# Design review: an antibody Fv against a bacterial glycosyl transferase

The target is a bacterial glycosyl transferase family protein, possibly a single domain of it. Its binding site centers on the end of a helix and the loop that follows, flanked by nearby strands and the N-terminal segment.

Target sequence: MNIEKKDYLVSIIMPCFNSEKYISEAIESVLKQTYSNFELIIIDDNSTDSTLKIINSFRDNRITIISFDENQGAGVARNKGIEVANGRFIAFLDSDDLWSKNKLEAQIKFMLDNNYHLTYSYYQCFDKKWN

Starting Fv: VH: EVQLVESGGGLIQPGGSLRLSCAASGLEFSALRMSWVRQAPGKGLEWVSVILNNGNTYYADSVKGRFTISRDNSKNTLYLQMNSLRAEDTAVYYCARLLFRSASWGQGTLVTVSS VL: DIQMTQSPSSLSASVGDRVTITCQASQDIDVALNWYQQKPGKAPKLLIYDASILQTGVPSRFSGSGSGTDFTFTISSLQPEDIATYYCQQDDSDPQTFGQGTRLEIK

Predicted complex (target, then binder):
């Protein structure tokens, strides 16, 4: 399987709310992934601290930012991320969590080895507890 | 659901310029990759151009250097600037969101390039 | 650019017939192949994506198969409303090229 083909884009959905203490490290852990064919979709659930300012300081064109005009909860934020995702694979990362640099590479290999990319019409989800 | 309405087609002489617009409504337009596809009368579909949500653009060889795809996310509008038009550019031009699991197409706008 | 070669260019069949259209990619595209139906004067309609997955609302008489470079589209029992031109399209890479189309007519 050709892991770096365009059709193996991973859409990483990161809901966040008032995450100024953690969001920078979470974003950096994504940007440092050895598997580079991803988009990072950050759903800001109407943060009132410096979260959005920190997100906007990143200069990587793989980042898409969507801000709600009112707090709607993490479930609504995740659903918005899925709705706009361009990738055949969906991964979730909470704004207070970190990935090892090989996380995507290993998980993509696991999914392809088990044919999971053909399992659901809308997305193939990575479990954040998988390691 | 994304709804797409093209405008700006018409009759133009060879060498002329024309700008197509596509008004989008629906999901977060800024997150979508958006495409132009054309179909000459009696012919098949020809992919023309795409603009990604990250701003990157790609073009068919037949239009490179003459056509420019762009977007205005504040107006939910996709554009195709067509310069140095030729007779072979005569086609119905469709605005489309071409995602593997779904597709949305406008009704198309006719561009005729003729003396 | 990935070239998509569709066969046949046109096809005439009777109501109830099994219809098969093939599509060959110039390089390995795994399952990144879609099938569209286009009726005269209308925009194309997606029928099948990822080579074999039916789009919501598409009748079960339509099916697709294949991977790599060789793909097949089948109508198990042709109906009068299936008169259309059918296109394959790859979405493995940009440009997302189309096959030249297969015009399907009823005898």
């Amino acid at each position: 399987m050709n892991i770096e083909k365009k059709d193996y884009l991973v859409s990483i959905i990161m809901p966040c709310f008032n995450s100024e203490k953690y969001i920078s490290e979470a974003i950096e852990s994504v940007l440092k992934q050895t598997y580079s064919n991803f988009e990072l979709i950050i759903i800001d659930d109407n943060s009132t601290d410096s979260t959005l300012k920190i997100i906007n300081s990143f200069r990587d064109n793989r980042i898409t930012i969507i801000s709600f005009d009112e707090n709607q909860g993490a479930g609504v934020a995740r659903n918005k991320g899925i709705e706009v995702a361009n990738g055949r694979f969906i991964a979730f990362l909470d704004s207070d969590d970190l990935w090892s640099k090989n996380k995507l590479e290993a998980q993509i290999k696991f999914m392809l080895d088990n044919n999971y990319h053909l399992t659901y019409s809308y997305y193939q989800c990575f479990d954040k507890k998988w390691n | 659901e994304v709804q797409l309405v093209e405008s700006g087609g018409g009759l133009i002489q060879p060498g002329g310029s024309l700008r197509l617009s596509c008004a989008a409504s629906g999901l977060e337009f800024s997150a979508l990759r958006m495409s132009w596809v054309r179909q000459a009368p009696g012919k098949g579909l020809e992919w023309v151009s795409v603009i990604l949500n990250n701003g990157n653009t790609y073009y068919a060889d037949s239009v490179k250097g003459r056509f420019t795809i762009s977007r205005d996310n504040s107006k939910n509008t996709l554009y195709l600037q067509m310069n140095s038009l030729r007779a072979e550019d005569t086609a119905v031009y469709y605005c489309a969101r071409l995602l593997f699991r779904s597709a949305s197409w406008g009704q198309g706008t006719l561009v005729t390039v003729s003396s | 650019d990935i070239q998509m070669t569709q066969s046949p260019s046109s096809l005439s069949a009777s109501v109830g017939d099994r219809v098969t259209i093939t599509c060959q990619a110039s390089q390995d595209i795994d399952v990144a192949l879609n099938w569209y139906q286009q009726k005269p004067g209308k925009a194309p309609k997606l029928l099948i994506y990822d080579a074999s997955i039916l789009q919501t609302g598409v009748p079960s008489r339509f099916s697709g198969s294949g991977s790599g470079t060789d793909f097949t589209f089948t109508i198990s029992s042709l109906q009068p409303e299936d008169i259309a031109t059918y296109y394959c399209q790859q979405d493995d890479s940009d440009p997302q090229t189309f096959g030249q189309g297969t015009r399907l007519e009823i005898k």

Numbering runs sequentially along each chain rather than by an antibody scheme, and Fv residues are marked heavy or light. Every structure and binding change here is computed, not measured.

In the starting model, heavy E28 rests against target I66, K80 and V84, while heavy L99, F100 and R101 in CDR-H3 cover the stretch from target I82 to R88. Light D50 and D91 form salt bridges with target R88, and CDR-L1 reaches the target's N-terminal segment. Each step mutates the parent sequence, meaning the best design up to that point.

## The heavy chain along the helix end and its loop

Step 1 is heavy R33N. In its presence, predicted binding to the target appears enhanced. The arginine in CDR-H1 only grazes target N86, whereas the asparagine settles against it. A short, neutral amide plausibly fits beside this polar loop residue more easily than a long cation. The gain comes even though heavy E28 loses contact with target V84, and heavy F100 with target G87. Heavy R33N enters the parent sequence.

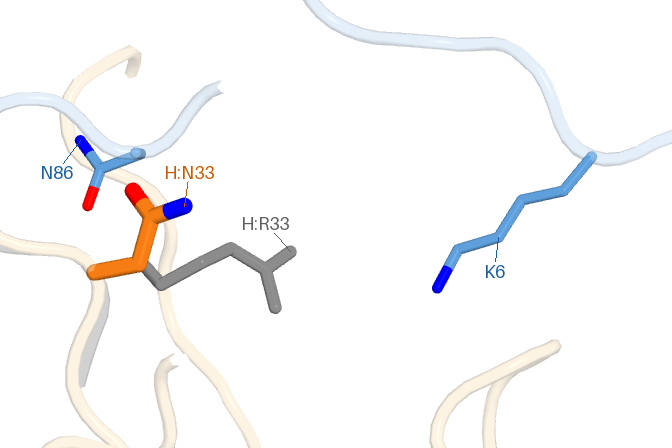
Heavy R33N is shown with target K6 and N86, with the old side chain in gray, the new one in orange and target residues in blue. Each close-up shows one of several predicted models, with close polar atoms joined by dashes; the text goes by what most predictions agree on, which may be fewer bonds.

Step 2 is heavy R101F, and modelled binding worsens. The arginine hydrogen-bonds to the backbone of target I82 and A85 and leans on target Y123. Carbonyls at a helix end are natural partners for a guanidinium group, and a phenyl ring cannot donate to them. The Fv adopts a different pose, with the phenylalanine against target Y35, E105, I108 and K109, so these contacts belong to another binding arrangement. The parent sequence is unchanged.

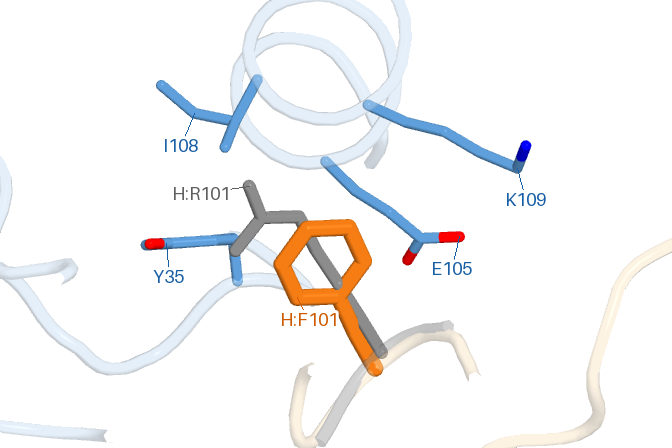
Heavy R101F is shown with target Y35, E105, I108 and K109, with the old binder laid onto the new pose.

Step 3, heavy R101K, is classed by prediction as affinity-reducing. Lysine keeps the positive charge but lies against target Y122, without the backbone bonds to target I82 and A85 or the contact with Y123. Charge alone seems insufficient, and arginine's reach and broad donor group probably matter. Heavy R101 stays.

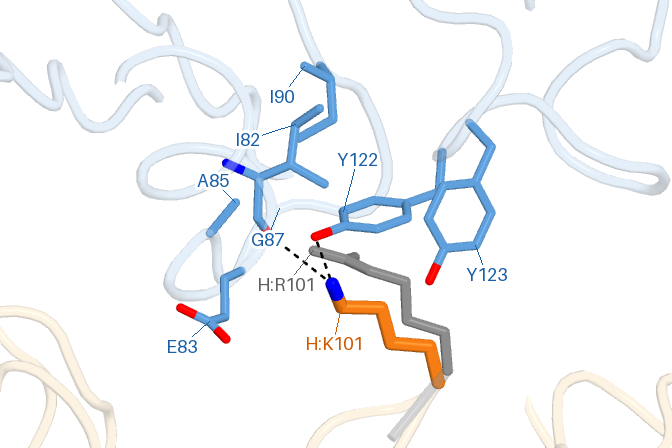
Heavy R101K is shown with target I82, E83, A85, G87, I90, Y122 and Y123.

Step 4 is heavy F100L, with which predicted binding appears greatly diminished. Both side chains touch target R88, but an aromatic face can support a cation–π interaction that leucine cannot, which may explain the size of the drop. The surroundings also shift: heavy R101 loses its bond to the target I82 backbone, and heavy L27 leaves target E83. Heavy E28 regains target V84 and heavy N53 bonds to target T64, without making up the difference. The mutation is dropped.

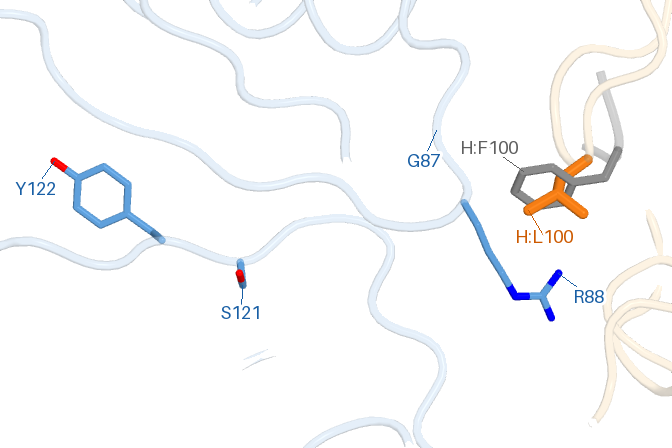
Heavy F100L is shown with target G87, R88, S121 and Y122.

## Both chains around target N86 and H117

Step 5 combines heavy N33E with light I53S, and computed binding worsens. The glutamate still sits against target N86, now placing a charge where a neutral amide was. Light I53 only brushes target S121, and the serine makes no consistent contact. Heavy N53 gains a hydrogen bond to target T64. This step cannot assign the loss to either mutation, and neither is kept.

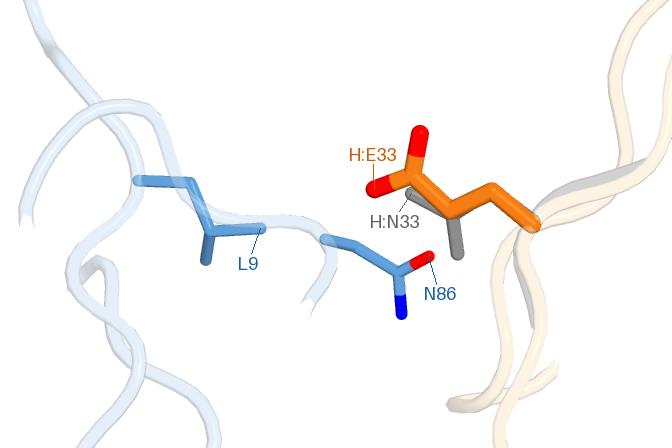
Heavy N33E is shown with target L9 and N86.

Step 6 pairs heavy L99V with light V31I and is predicted to be affinity-enhancing. Heavy L99 rests on target N86, while the smaller valine just skims A85 and N86. Light V31 hardly reaches target H117 and L118, while the larger isoleucine sits against H117. Heavy F100 recovers target G87 and heavy N53 bonds to target T64, although heavy R101 loses its bond to the target A85 backbone. Trimming one side chain and extending the other may seat the Fv better, but their contributions cannot be separated. Both join the parent sequence.

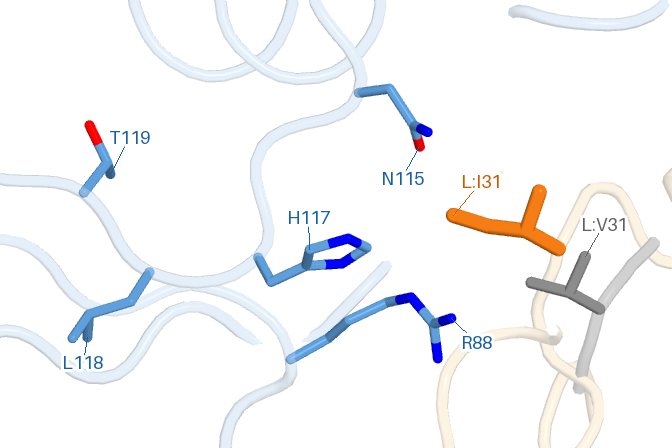
Light V31I is shown with target R88, N115, H117, L118 and T119.

Step 7 applies heavy R101F to this updated parent sequence, and predicted binding worsens sharply. The variant cannot be placed reliably on the target, so there are no new contacts to interpret. The arginine it replaces is only loosely in touch with target I82, G87 and I90, which does not explain so large a loss. A residue can evidently matter more than one model's contacts suggest. The arginine is retained.

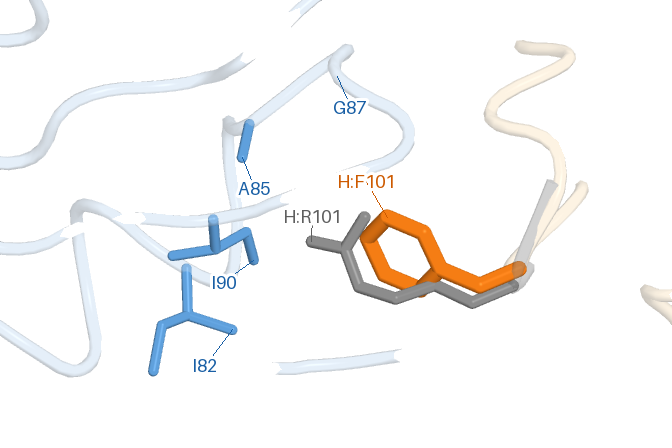
Heavy R101F is shown with target I82, A85, G87 and I90, with the variant laid onto the earlier design's pose.

Step 8, light I53T, is computed to be roughly affinity-neutral. Neither isoleucine nor threonine engages the target consistently in this comparison, which fits a tolerant position at the edge of the interface. The parent sequence keeps its isoleucine.

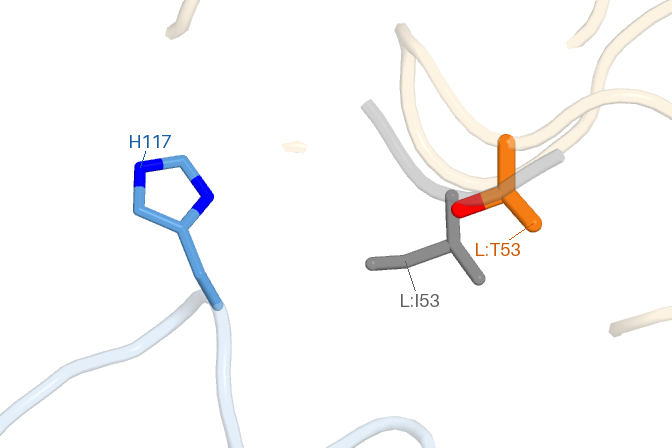
Light I53T is shown with target H117.

## CDR-H1 beside the target helix

Step 9 is heavy N33E alone. In its presence, modelled binding appears diminished. Asparagine and glutamate both contact target N86 and make a backbone hydrogen bond with it, so the visible losses lie elsewhere. Heavy R97 gives up its bond to the target E83 backbone, heavy F100 leaves target G87, and light D28 loses a backbone hydrogen bond with target K6.

With both arginine and glutamate behind asparagine, heavy position 33 seems to prefer a compact, uncharged side chain. The result also makes heavy N33E the likelier cause of the loss in step 5. Asparagine stays.

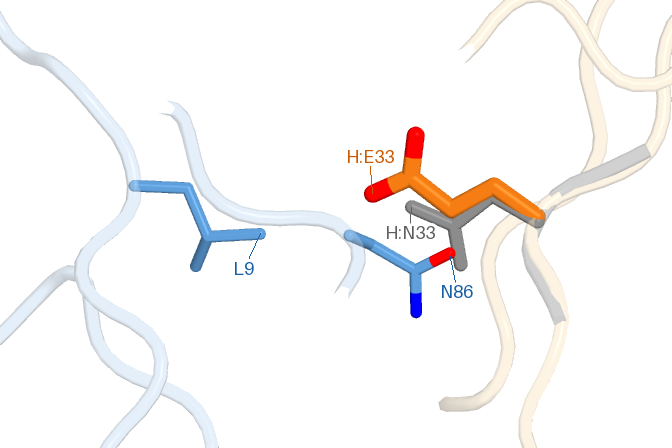
Heavy N33E is shown beside target L9 and N86.

Step 10 is heavy E28D, and binding is expected to worsen. The glutamate lies along target I66 and K80 and forms a salt bridge with the lysine. Aspartate keeps that bridge and the I66 contact, but no longer nestles against K80, and its carboxylate sits near target E83. The shorter side chain probably trades useful packing for charge repulsion. Heavy F100 also loses target G87. The mutation is not carried forward.

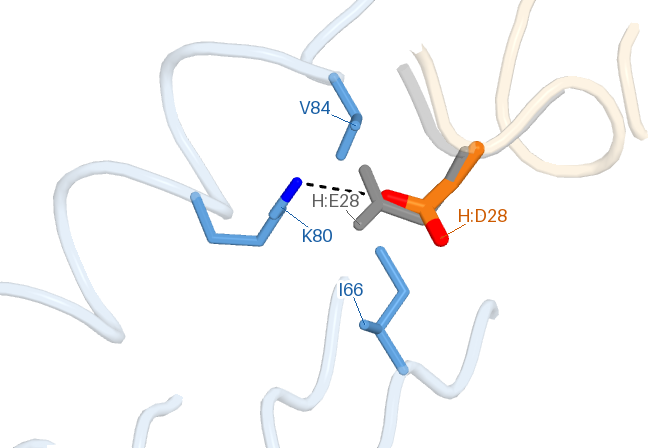
Heavy E28D is shown with target I66, K80 and V84.

## The light chain around target Y8

Step 11 is light D30Y, and predicted binding improves. In the parent sequence, the aspartate makes only glancing contact with target K6, Y8 and L112. Tyrosine fits among target I3, Y8, R88, F89, L112 and N115 and hydrogen-bonds to the backbone of target Y116. This partly hydrophobic patch appears to suit a ring with a polar tip better than a small acid.

Elsewhere, heavy R101 regains its bond to the target A85 backbone, light D28 meets target M1, and light D91 adds a backbone hydrogen bond with target R88. Light D30Y becomes part of the parent sequence.

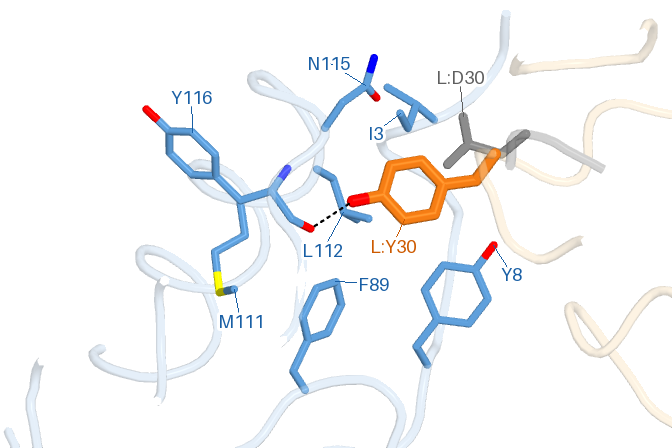
Light D30Y is shown with target I3, Y8, F89, M111, L112, N115 and Y116.

Step 12, light Y30W with light D92N, is classed as about affinity-neutral in the prediction. Tryptophan covers much of the same patch, but loses target I3 and hydrogen-bonds to target N115 in place of the Y116 backbone. Light N92 preserves the contact and hydrogen bond with target Y8 while giving up target K6, which now forms a salt bridge with light D28. Light D28 leaves target M1, and heavy R101 loses its bond to target A85. The exchanges may roughly cancel, though neither mutation is tested alone. The parent sequence stands.

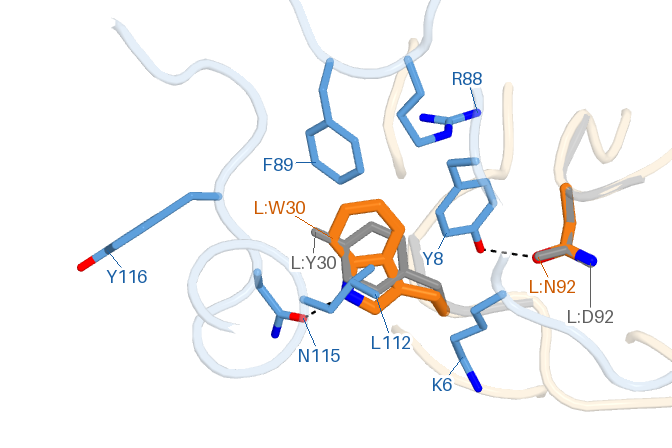
Light Y30W and light D92N are shown with target K6, Y8, R88, F89, L112, N115 and Y116.

## CDR-H3 and the target backbone

Step 13 combines heavy R97E with light I29V. With this pair, computed binding appears greatly diminished. Heavy R97 hydrogen-bonds to the backbone of target E83 and A85, whereas the glutamate finds no lasting contact. Light position 29 just grazes target K6 and Y8 with either side chain. Heavy L27 loses target E83 and light D28 loses target M1, while heavy E28 picks up target V84.

The charge reversal is a plausible cause, since a carboxylate cannot donate to carbonyls and may be repelled by target E83, but no variant isolates it. Both mutations are discarded.

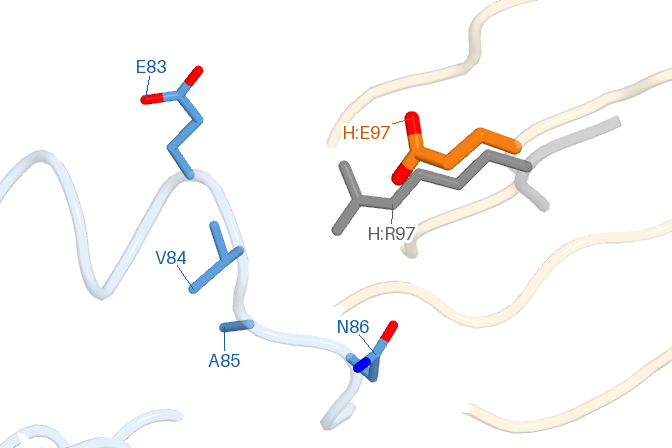
Heavy R97E is shown with target E83, V84, A85 and N86.

Step 14 pairs heavy R97K with heavy R101Q, and modelled binding worsens. The lysine does not take over the backbone bonds to target E83 and A85 and has no stable partner on the target. The glutamine rests on target L118 instead of bonding to the backbone of A85 and G87. Heavy L27 again leaves target E83. New contacts from heavy E28 to target V84, and from heavy V99 and F100 to target N86, do not compensate. Lost backbone recognition is a likely reason, although the cost cannot be divided between the mutations. Neither is adopted.

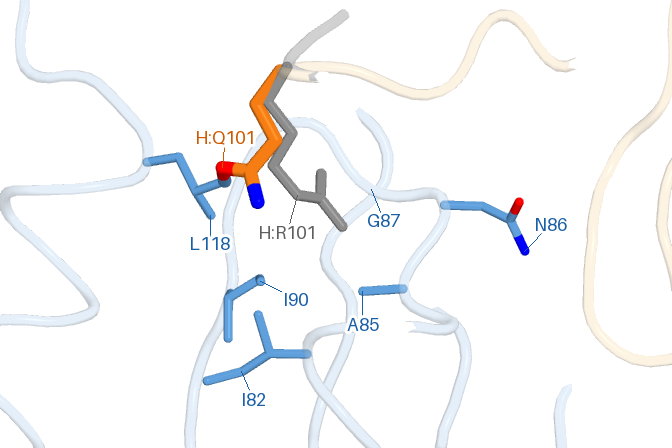
Heavy R101Q is shown with target I82, A85, N86, G87, I90 and L118.

## The whole interface

The best design is the one from step 11, carrying heavy R33N and L99V with light D30Y and V31I. Its predicted binding is far better than that of the starting Fv, and its interface is modelled with confidence.

Final Fv: VH: EVQLVESGGGLIQPGGSLRLSCAASGLEFSALNMSWVRQAPGKGLEWVSVILNNGNTYYADSVKGRFTISRDNSKNTLYLQMNSLRAEDTAVYYCARLVFRSASWGQGTLVTVSS VL: DIQMTQSPSSLSASVGDRVTITCQASQDIYIALNWYQQKPGKAPKLLIYDASILQTGVPSRFSGSGSGTDFTFTISSLQPEDIATYYCQQDDSDPQTFGQGTRLEIK

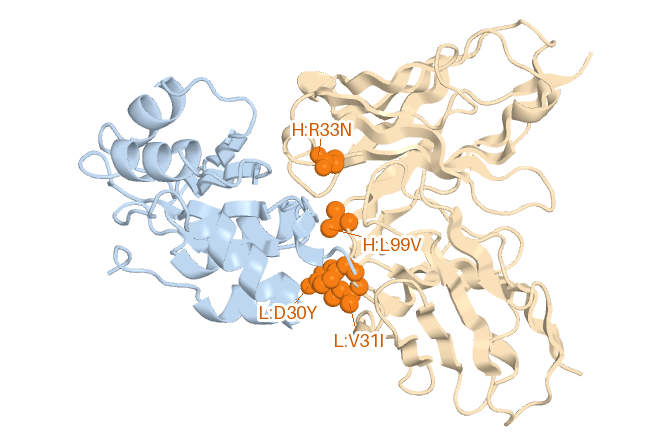
The whole final complex is shown with the target in pale blue, the binder in pale orange and the side chains that differ from the start as orange spheres.

On the heavy chain, the predictions favor arginines at positions 97 and 101 to engage the target backbone at E83, A85 and G87, and an aromatic ring at position 100 against target R88. They also favor a small neutral amide at heavy 33 beside target N86, and the reach of glutamate at heavy 28 toward target K80.

On the light chain, they favor an aromatic residue at position 30 in the patch around target Y8, F89 and L112, with tyrosine the best supported. Light I31 against target H117 is favored together with the smaller heavy V99. Light D50 and D91 supply acidic partners for target R88, though neither is varied here, and light 53 tolerates threonine.

The predictions argue against a long, charged residue at heavy 33, a shorter acid at heavy 28, leucine at heavy 100, and replacing the CDR-H3 arginines, even with lysine.